# Shaping a minibinder against a GCN5 family acetyltransferase

The target is a GCN5 family acetyltransferase from Pseudomonadota, or possibly one domain of it: MPRARVAAMMQEMPLIVARREGRITGFLMTTTRAMNADLPIVQAMFAAYHGTPDAYVYGPICVGEAERGKGLAQRMFAELRRLERGREGILFIRKDNQPSLRAHLKMGMKEVASFPFNGFDFAVYSYIG

The starting design is an 89-residue minibinder: SSEELAYVLLFKGDIAGGGGKGAEPYAAGEEEEVDEVLKLFRKVLKKRLPKIIKALEKDIKETKDKELKKFYEEQLKEAKKLLKEVEAQ

Folding the sequences together gives this model.
């Protein structure tokens, strides 16, 4: 992930970070529909599920090892929802990543579609902020 | 590539709503925070990419579909390149 790309994304959509004792220990990136429209996997996702016109793309999300089991992903998601209230977020998860599928369902998201891409099956999840 | 990174980054089981003391989320606003995010991202990739490479090598060995095998081989090449870049950081 290029530094310049992340900096550009941050100027247009929230880059949620979490800090503990002076260190960033988690992040959640978001992008507009347009920002990654050139990526084939994003094109495939939106072909499977168009979403609302102002929907945004959720992810990637990262939680540092020391934060595991402490609800950080859910708290970052809550902050994102607070900032983007009423907007639809859309994401894809590879179907063999069962822990991630379960985690995002527990956060209140729903599966709205699926699509094949490069030999793998992906679920499309959606939520309203 | 961004495609590879998107499906690599989701952590299993890490949303348990523990009542522990926690890192406080907020929206980043500074370039220094981008550098810190990328440092964490590289650390996670360094841990995960060897597992992904091994899984791709297995997929290549097991698939009979010539076009699918070619896609897996391309992904393997990109994963190895990315691991080398991350390790050089």
């Amino acid at each position: 992930m290029p530094r310049a790309r992340v900096a550009a994304m941050m100027q247009e959509m929230p880059l949620i970070v979490a800090r503990r004792e002076g260190r960033i220990t988690g992040f959640l990136m978001t992008t507009t529909r347009a920002m990654n429209a050139d990526l084939p996997i994003v094109q495939a996702m939106f072909a499977a599920y168009h979403g609302t016109p102002d929907a945004y793309v959720y992810g990637p999300i990262c939680v540092g090892e020391a934060e595991r089991g402490k609800g950080l992903a859910q708290r970052m998601f809550a902050e994102l929802r607070r900032l983007e209230r009423g907007r639809e977020g859309i994401l894809f998860i590879r179907k063999d990543n069962q822990p991630s599928l379960r985690a995002h369902l527990k956060m209140g998201m729903k599966e709205v579609a699926s699509f094949p891409f490069n030999g793998f099956d992906f679920a499309v999840y959606s939520y309203i902020g | 590539s961004s495609e590879e990174l998107a499906y690599v980054l989701l952590f299993k089981g890490d949303i348990a709503g523990g009542g522990g003391k926690g890192a406080e989320p907020y929206a980043a606003g500074e370039e220094e925070e981008v550098d810190e995010v990328l440092k964490l991202f590289r650390k996670v990739l360094k841990k995960r990419l060897p597992k992904i490479i091994k899984a791709l090598e297995k997929d290549i060995k097991e698939t009979k579909d010539k076009e699918l095998k070619k896609f897996y081989e391309e992904q393997l090449k990109e994963a190895k390149k990315l691991l080398k870049e991350v390790e050089a950081q």

The site is broad. It includes the target's N-terminal region, a strand running from Leu15 to Arg20, and a largely nonpolar surface around Ile24, Phe27 and Cys62. It also takes in the strand carrying Ile61, the loop from Arg68 to Gly71, and the helices bearing Arg75 and Ser100. The binder meets these with helices, a short strand and a long, glycine-rich loop.

Each mutant is compared with the working design, the best one so far, and every swap is in the binder. The structures and binding effects may look convincing, but all are computed predictions, with nothing measured.

## 1. What does Leu10Asn do in the long loop?

Leu10Asn is predicted to be severely damaging. The leucine rests against the target's Ile93 and Ser100, whereas the mutant cannot be placed on the target with any confidence. A polar amide is probably a poor substitute for hydrocarbon here, though there are no reliable new contacts to confirm it.

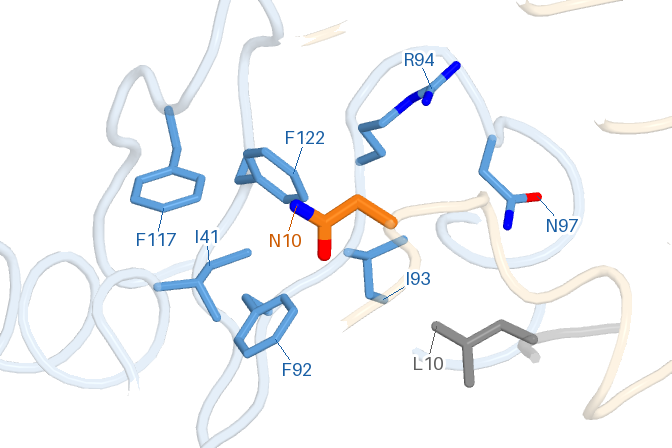
Leu10Asn laid onto the earlier pose, with the old side chain in gray, the new one in orange, and target residues including Phe92, Ile93 and Arg94 in blue. Here and below, any dashes link polar atoms that lie close in one sampled model; the description keeps to bonds found in a majority of the models.

## 2. How do Phe11Asp and Asp14Asn fare together?

The double mutant underperforms in silico. Binder position 14 lies against the target's Arg68 either way, while position 11 only grazes the area around target Ile61. The pose shifts, and the binder's Leu68 loses contact with target Gly119. Trading a ring for a charge could be costly, as could removing an acid beside arginine, but the effects cannot be separated.

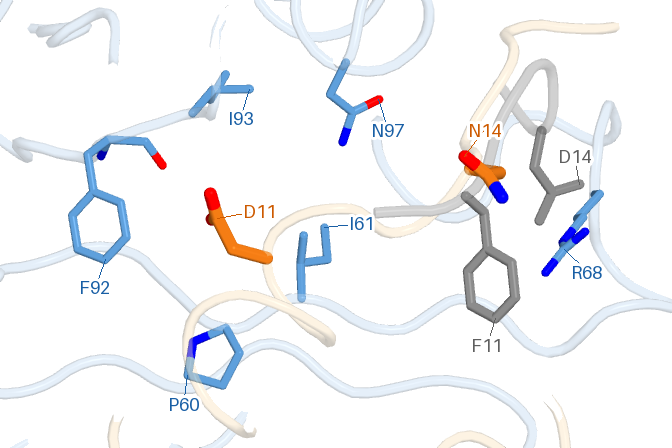
Phe11Asp and Asp14Asn near target Ile61, Arg68 and Phe92, with the old binder laid onto the new pose.

## 3. What happens with Pro25Val in the binder's strand?

Predicted affinity increases, and Pro25Val enters the working design. Proline contacts the target's Arg75 and Met76. Valine keeps both and adds target Ala18 and Glu79, although the binder's Ala23 gives up some packing. Valine's branched side chain suits an extended strand, while proline constrains the backbone, so both shape and packing may contribute.

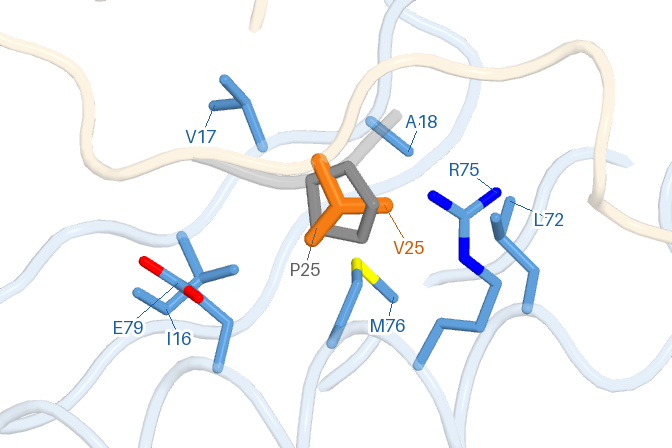
Pro25Val beside target Ala18, Arg75, Met76 and Glu79.

## 4. What difference does the hydroxyl of Phe41Tyr make?

Phe41Tyr outperforms the working design in silico and is carried forward. From the binder's second helix, phenylalanine touches the target's Met1, Phe27 and Met29. Tyrosine lets go of Met29 but retains the others and forms a hydrogen bond to the Met1 backbone. The likely benefit is a polar anchor added to an aromatic ring that already fits.

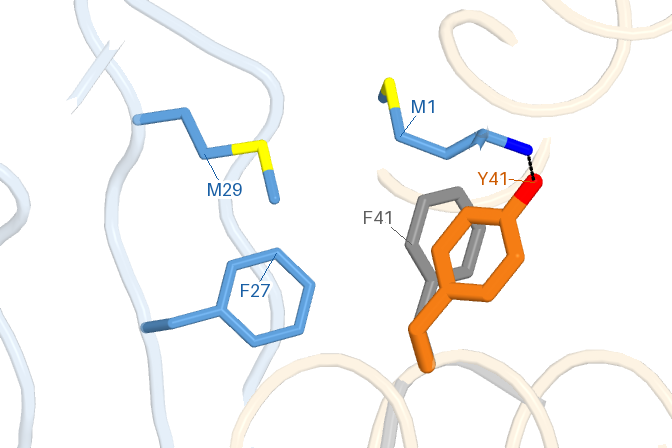
Phe41Tyr with target Met1, Phe27 and Met29.

## 5. What comes of pairing Ile15Trp with Tyr26Lys?

This pair is predicted to be damaging. In the loop, tryptophan keeps isoleucine's contacts with the target's Ala103 and His104 and spreads onto Ile61, Ala73, Pro99 and Ser100. In the strand, lysine preserves the backbone hydrogen bond with target Val17, but loses tyrosine's packing there and its hydrogen bond to target Arg19. Those losses may outweigh the broader loop contact, though either swap could be responsible.

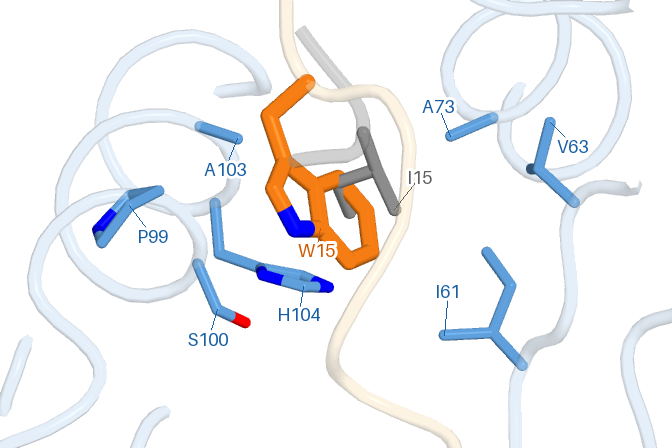
Ile15Trp among target Ile61, Ala73, Pro99, Ala103 and His104.

## 6. How does the strand respond to Ala27Arg?

Ala27Arg is predicted to be tolerated, with no clear gain, so alanine stays. The small side chain only brushes the target's Leu15, Ile16 and Leu83. Arginine reaches far enough to lie against target Pro14 and Leu83, but the binder's Val25 loses contact with target Glu79, perhaps making this an even trade.

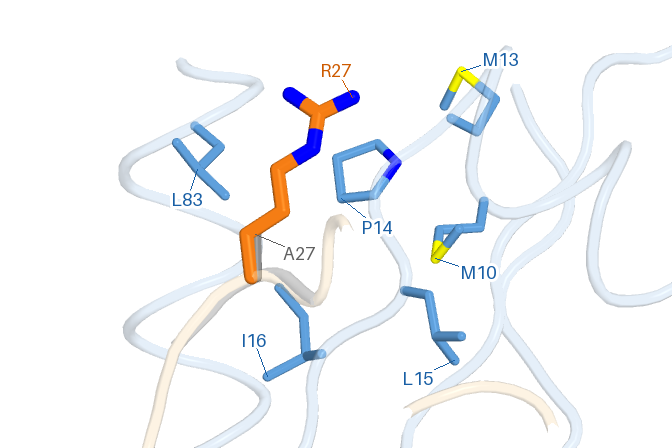
Ala27Arg near target Pro14, Leu15, Ile16 and Leu83.

## 7. What does Ala28Trp change just past the strand?

Predicted affinity decreases sharply. Alanine tucks against the target's Leu15 and Val17. Tryptophan keeps the backbone hydrogen bond with Leu15, but its ring lies on target Met13 and Pro14 instead. Farther away, the binder's Glu3 loses its packing with target Met1 and Leu39. The space that suits a methyl group seems too small for an indole.

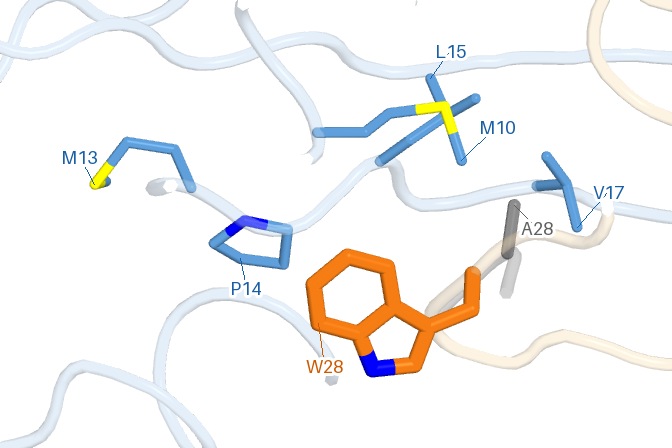
Ala28Trp with target Met13, Pro14, Leu15 and Val17.

## 8. Does Gly17Ser matter to the loop?

Gly17Ser leaves predicted affinity essentially unchanged and is not adopted. Glycine skims the target around Gly69, Lys70, Gly71 and Gln74, and serine makes similarly faint contact with Gly69 and Lys70. A small side chain apparently has room here but little to hold.

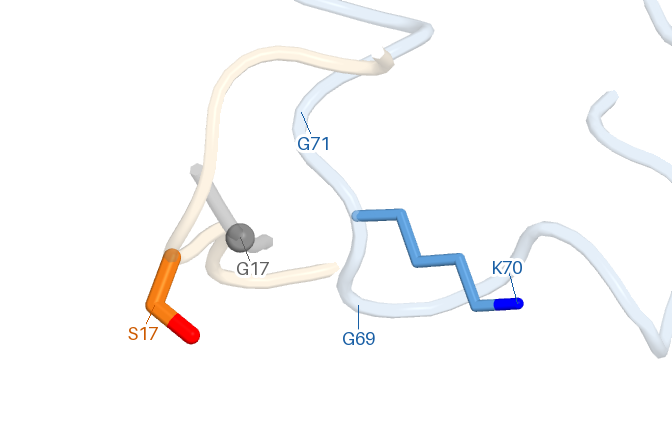
Gly17Ser beside target Gly69, Lys70 and Gly71.

## 9. What is the effect of Tyr26Asp?

The mutant underperforms badly in silico. Aspartate maintains backbone pairing with the target's Val17 and forms a salt bridge with Arg19, where tyrosine offers a hydrogen bond. However, the ring's packing on Val17 disappears, and the binder's Glu36 loses its own bridge to that arginine, so one ion pair merely replaces another. Lysine at position 26 also sheds the Val17 packing, which suggests that the ring matters more than a charge of either sign.

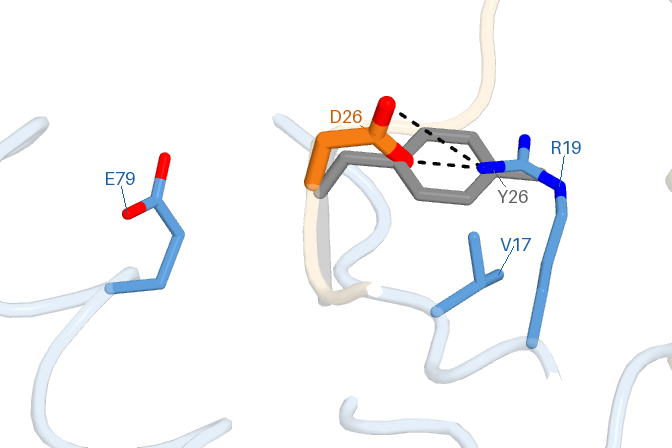
Tyr26Asp with target Val17, Arg19 and Glu79.

## 10. How does Glu4Ile play out in the first helix?

Glu4Ile is predicted to be damaging. Glutamate lies along the target's Leu39, Pro40 and Ile41 and hydrogen-bonds to the Ile41 backbone. Isoleucine retains only the packing on Ile41, and the binder's Val8 and Phe71 lose contacts too. Even among nonpolar neighbors, a polar tip can evidently find a backbone partner, and losing it may be part of the cost.

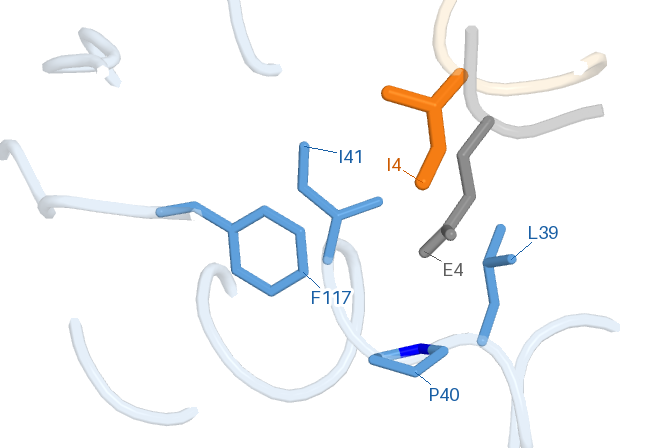
Glu4Ile near target Leu39, Pro40, Ile41 and Phe117.

## 11. What do Glu4Trp and Val25Phe do in combination?

Together they roughly match the working design in silico, and neither is kept. Tryptophan loses glutamate's hydrogen bond but stays on the target's Ile41 and reaches Phe117, Asn118 and Phe122. Phenylalanine covers much the same patch as valine, exchanging target Glu79 for Leu72. Elsewhere, the salt bridge from binder Lys47 to target Glu65 breaks. New packing may offset lost polar contacts, but each swap's share is unknown.

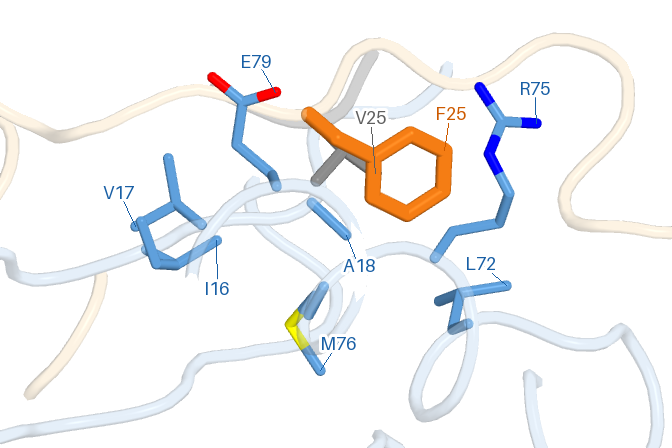
Val25Phe beside target Ala18, Leu72, Arg75 and Met76.

## 12. How does the loop take Lys12Phe with Ile15Gln?

The combination is predicted to be advantageous, and both swaps join the working design. Lysine places a positive charge close to the target's Arg94. Phenylalanine removes that likely repulsion, settles against target Cys62, Val63 and Arg68, and pairs its backbone with Ile61. Glutamine gives up isoleucine's hold on target Ala103 and His104 and makes only glancing contacts.

The binder's Leu10 also gains a backbone hydrogen bond with target Ile61, and its Phe11 gains one to target Ser100. The loop appears better seated, although neither swap is tested alone to establish the credit.

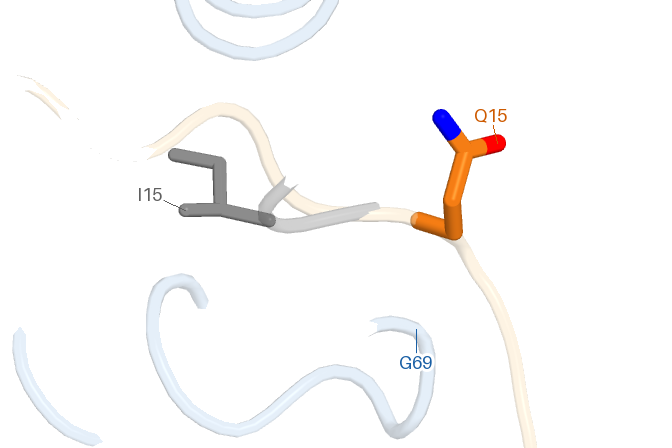
Ile15Gln near target Gly69, with the old binder laid onto the new pose.

## 13. How does Ala27Arg behave in this new background?

Predicted affinity again holds about level, and alanine remains. As before, arginine replaces alanine's faint contacts with packing on the target's Pro14 and Leu83. This time the binder's Phe11 loses contact with target His104. Extra reach at position 27 brings no clear benefit in either background.

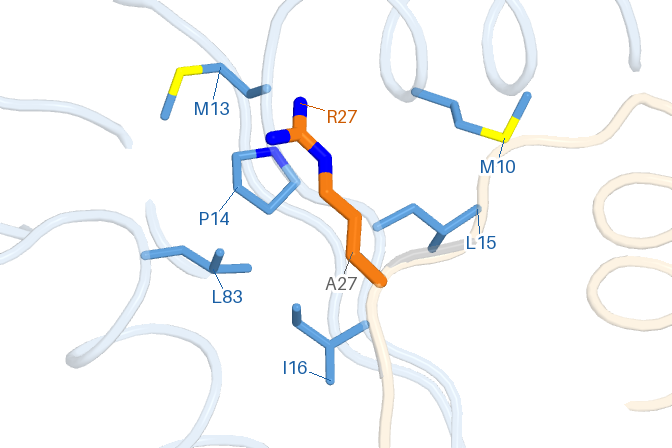
Ala27Arg alongside target Met13, Pro14, Leu15 and Leu83.

## 14. What follows from Tyr7Val plus Glu33Asp?

A large decrease in predicted affinity follows. Tyrosine, in the first helix, hydrogen-bonds to the target's Gly59 backbone and presses against Gly59, Pro60 and Phe92, while valine scarcely reaches Phe92. In the second helix, aspartate keeps glutamate's salt bridge with target Arg19 but loses contact with Ile24. The backbone bond between binder Leu10 and target Ile61 also goes. Losing tyrosine looks like the bigger disruption, but the paired swaps leave that unproven.

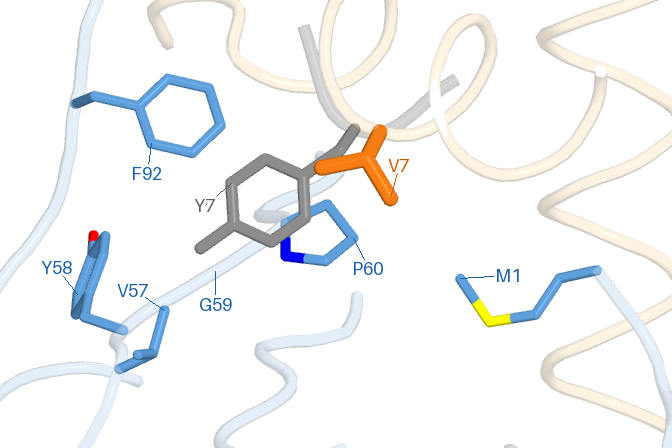
Tyr7Val with target Gly59, Pro60 and Phe92.

## 15. What happens when Gly20Lys adds a side chain to the loop?

Gly20Lys underperforms the working design in silico. Glycine uses its backbone to hydrogen-bond with the target's Lys70 and Arg75, whereas lysine finds no lasting contact. The loop may need glycine's flexibility to form those bonds, and a positive charge may also be unwelcome near these basic residues.

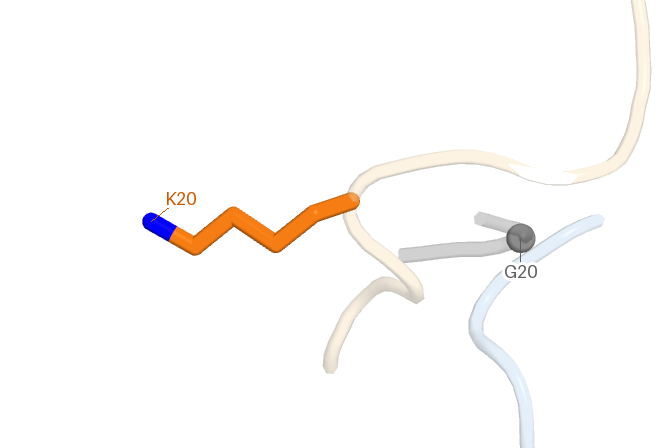
Gly20Lys, with the old binder laid onto the new pose and no target residue close enough to draw.

## 16. What does Gln15Ser change?

Gln15Ser is predicted to be tolerated but offers no clear advantage, so glutamine stays. Glutamine hovers at the edge of the target's Gly69 to Gly71 stretch. Serine touches target Lys106, and the binder's Ala16 gains a backbone hydrogen bond with target Gly71. The contacts do not explain why these additions make so little difference.

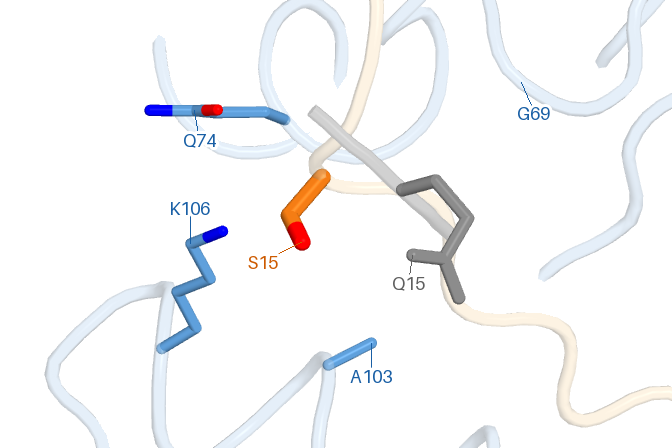
Gln15Ser near target Gly69, Gln74, Ala103 and Lys106.

## What this target wants from a binder

The best design carries Lys12Phe, Ile15Gln, Pro25Val and Phe41Tyr. It far outperforms the starting design in silico, and its interface is modelled with confidence.

Its sequence is: SSEELAYVLLFFGDQAGGGGKGAEVYAAGEEEEVDEVLKLYRKVLKKRLPKIIKALEKDIKETKDKELKKFYEEQLKEAKKLLKEVEAQ

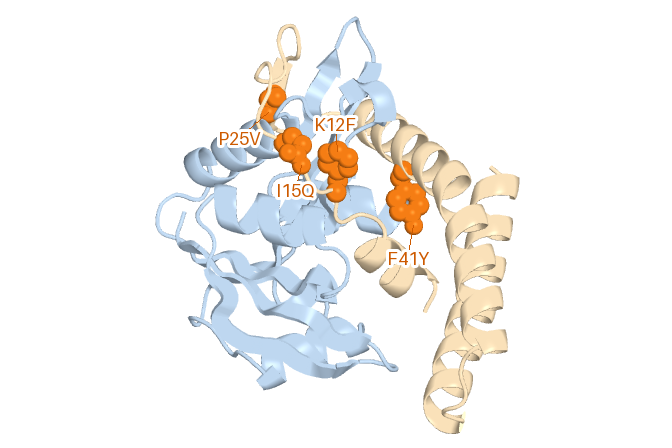
The final complex, with the target in pale blue, the binder in pale orange, and side chains that differ from the start as orange spheres.

The predictions favor aromatic side chains that both pack and hydrogen-bond: binder Tyr7 at target Gly59, Tyr26 at target Val17 and Arg19, and Tyr41 at target Met1. They also favor backbone pairing along the target's Leu15 to Arg19, supported by valine at binder position 25 and a small alanine at 28.

In the binder's loop, the preferred arrangement has hydrophobic Leu10, Phe11 and Phe12 around target Ile61, with glycine at position 20. Binder positions 17 and 27 accept the swaps tried, and 15 takes glutamine or serine alongside Phe12. In the helices, binder Val34, Val37, Leu38 and Leu40 supply nonpolar packing, nearby acids pair with target Arg3 and Arg19, and binder Glu4 reaches the backbone of target Ile41.

The predictions argue against asparagine at binder position 10, isoleucine at 4, lysine at 20, a charge replacing the ring at 26, and bulk at 28. Positive charge near target Arg94 is also suspect. Added contact alone is an unreliable guide, and the favored designs combine well-fitted side chains with intact hydrogen bonds to the target's backbone.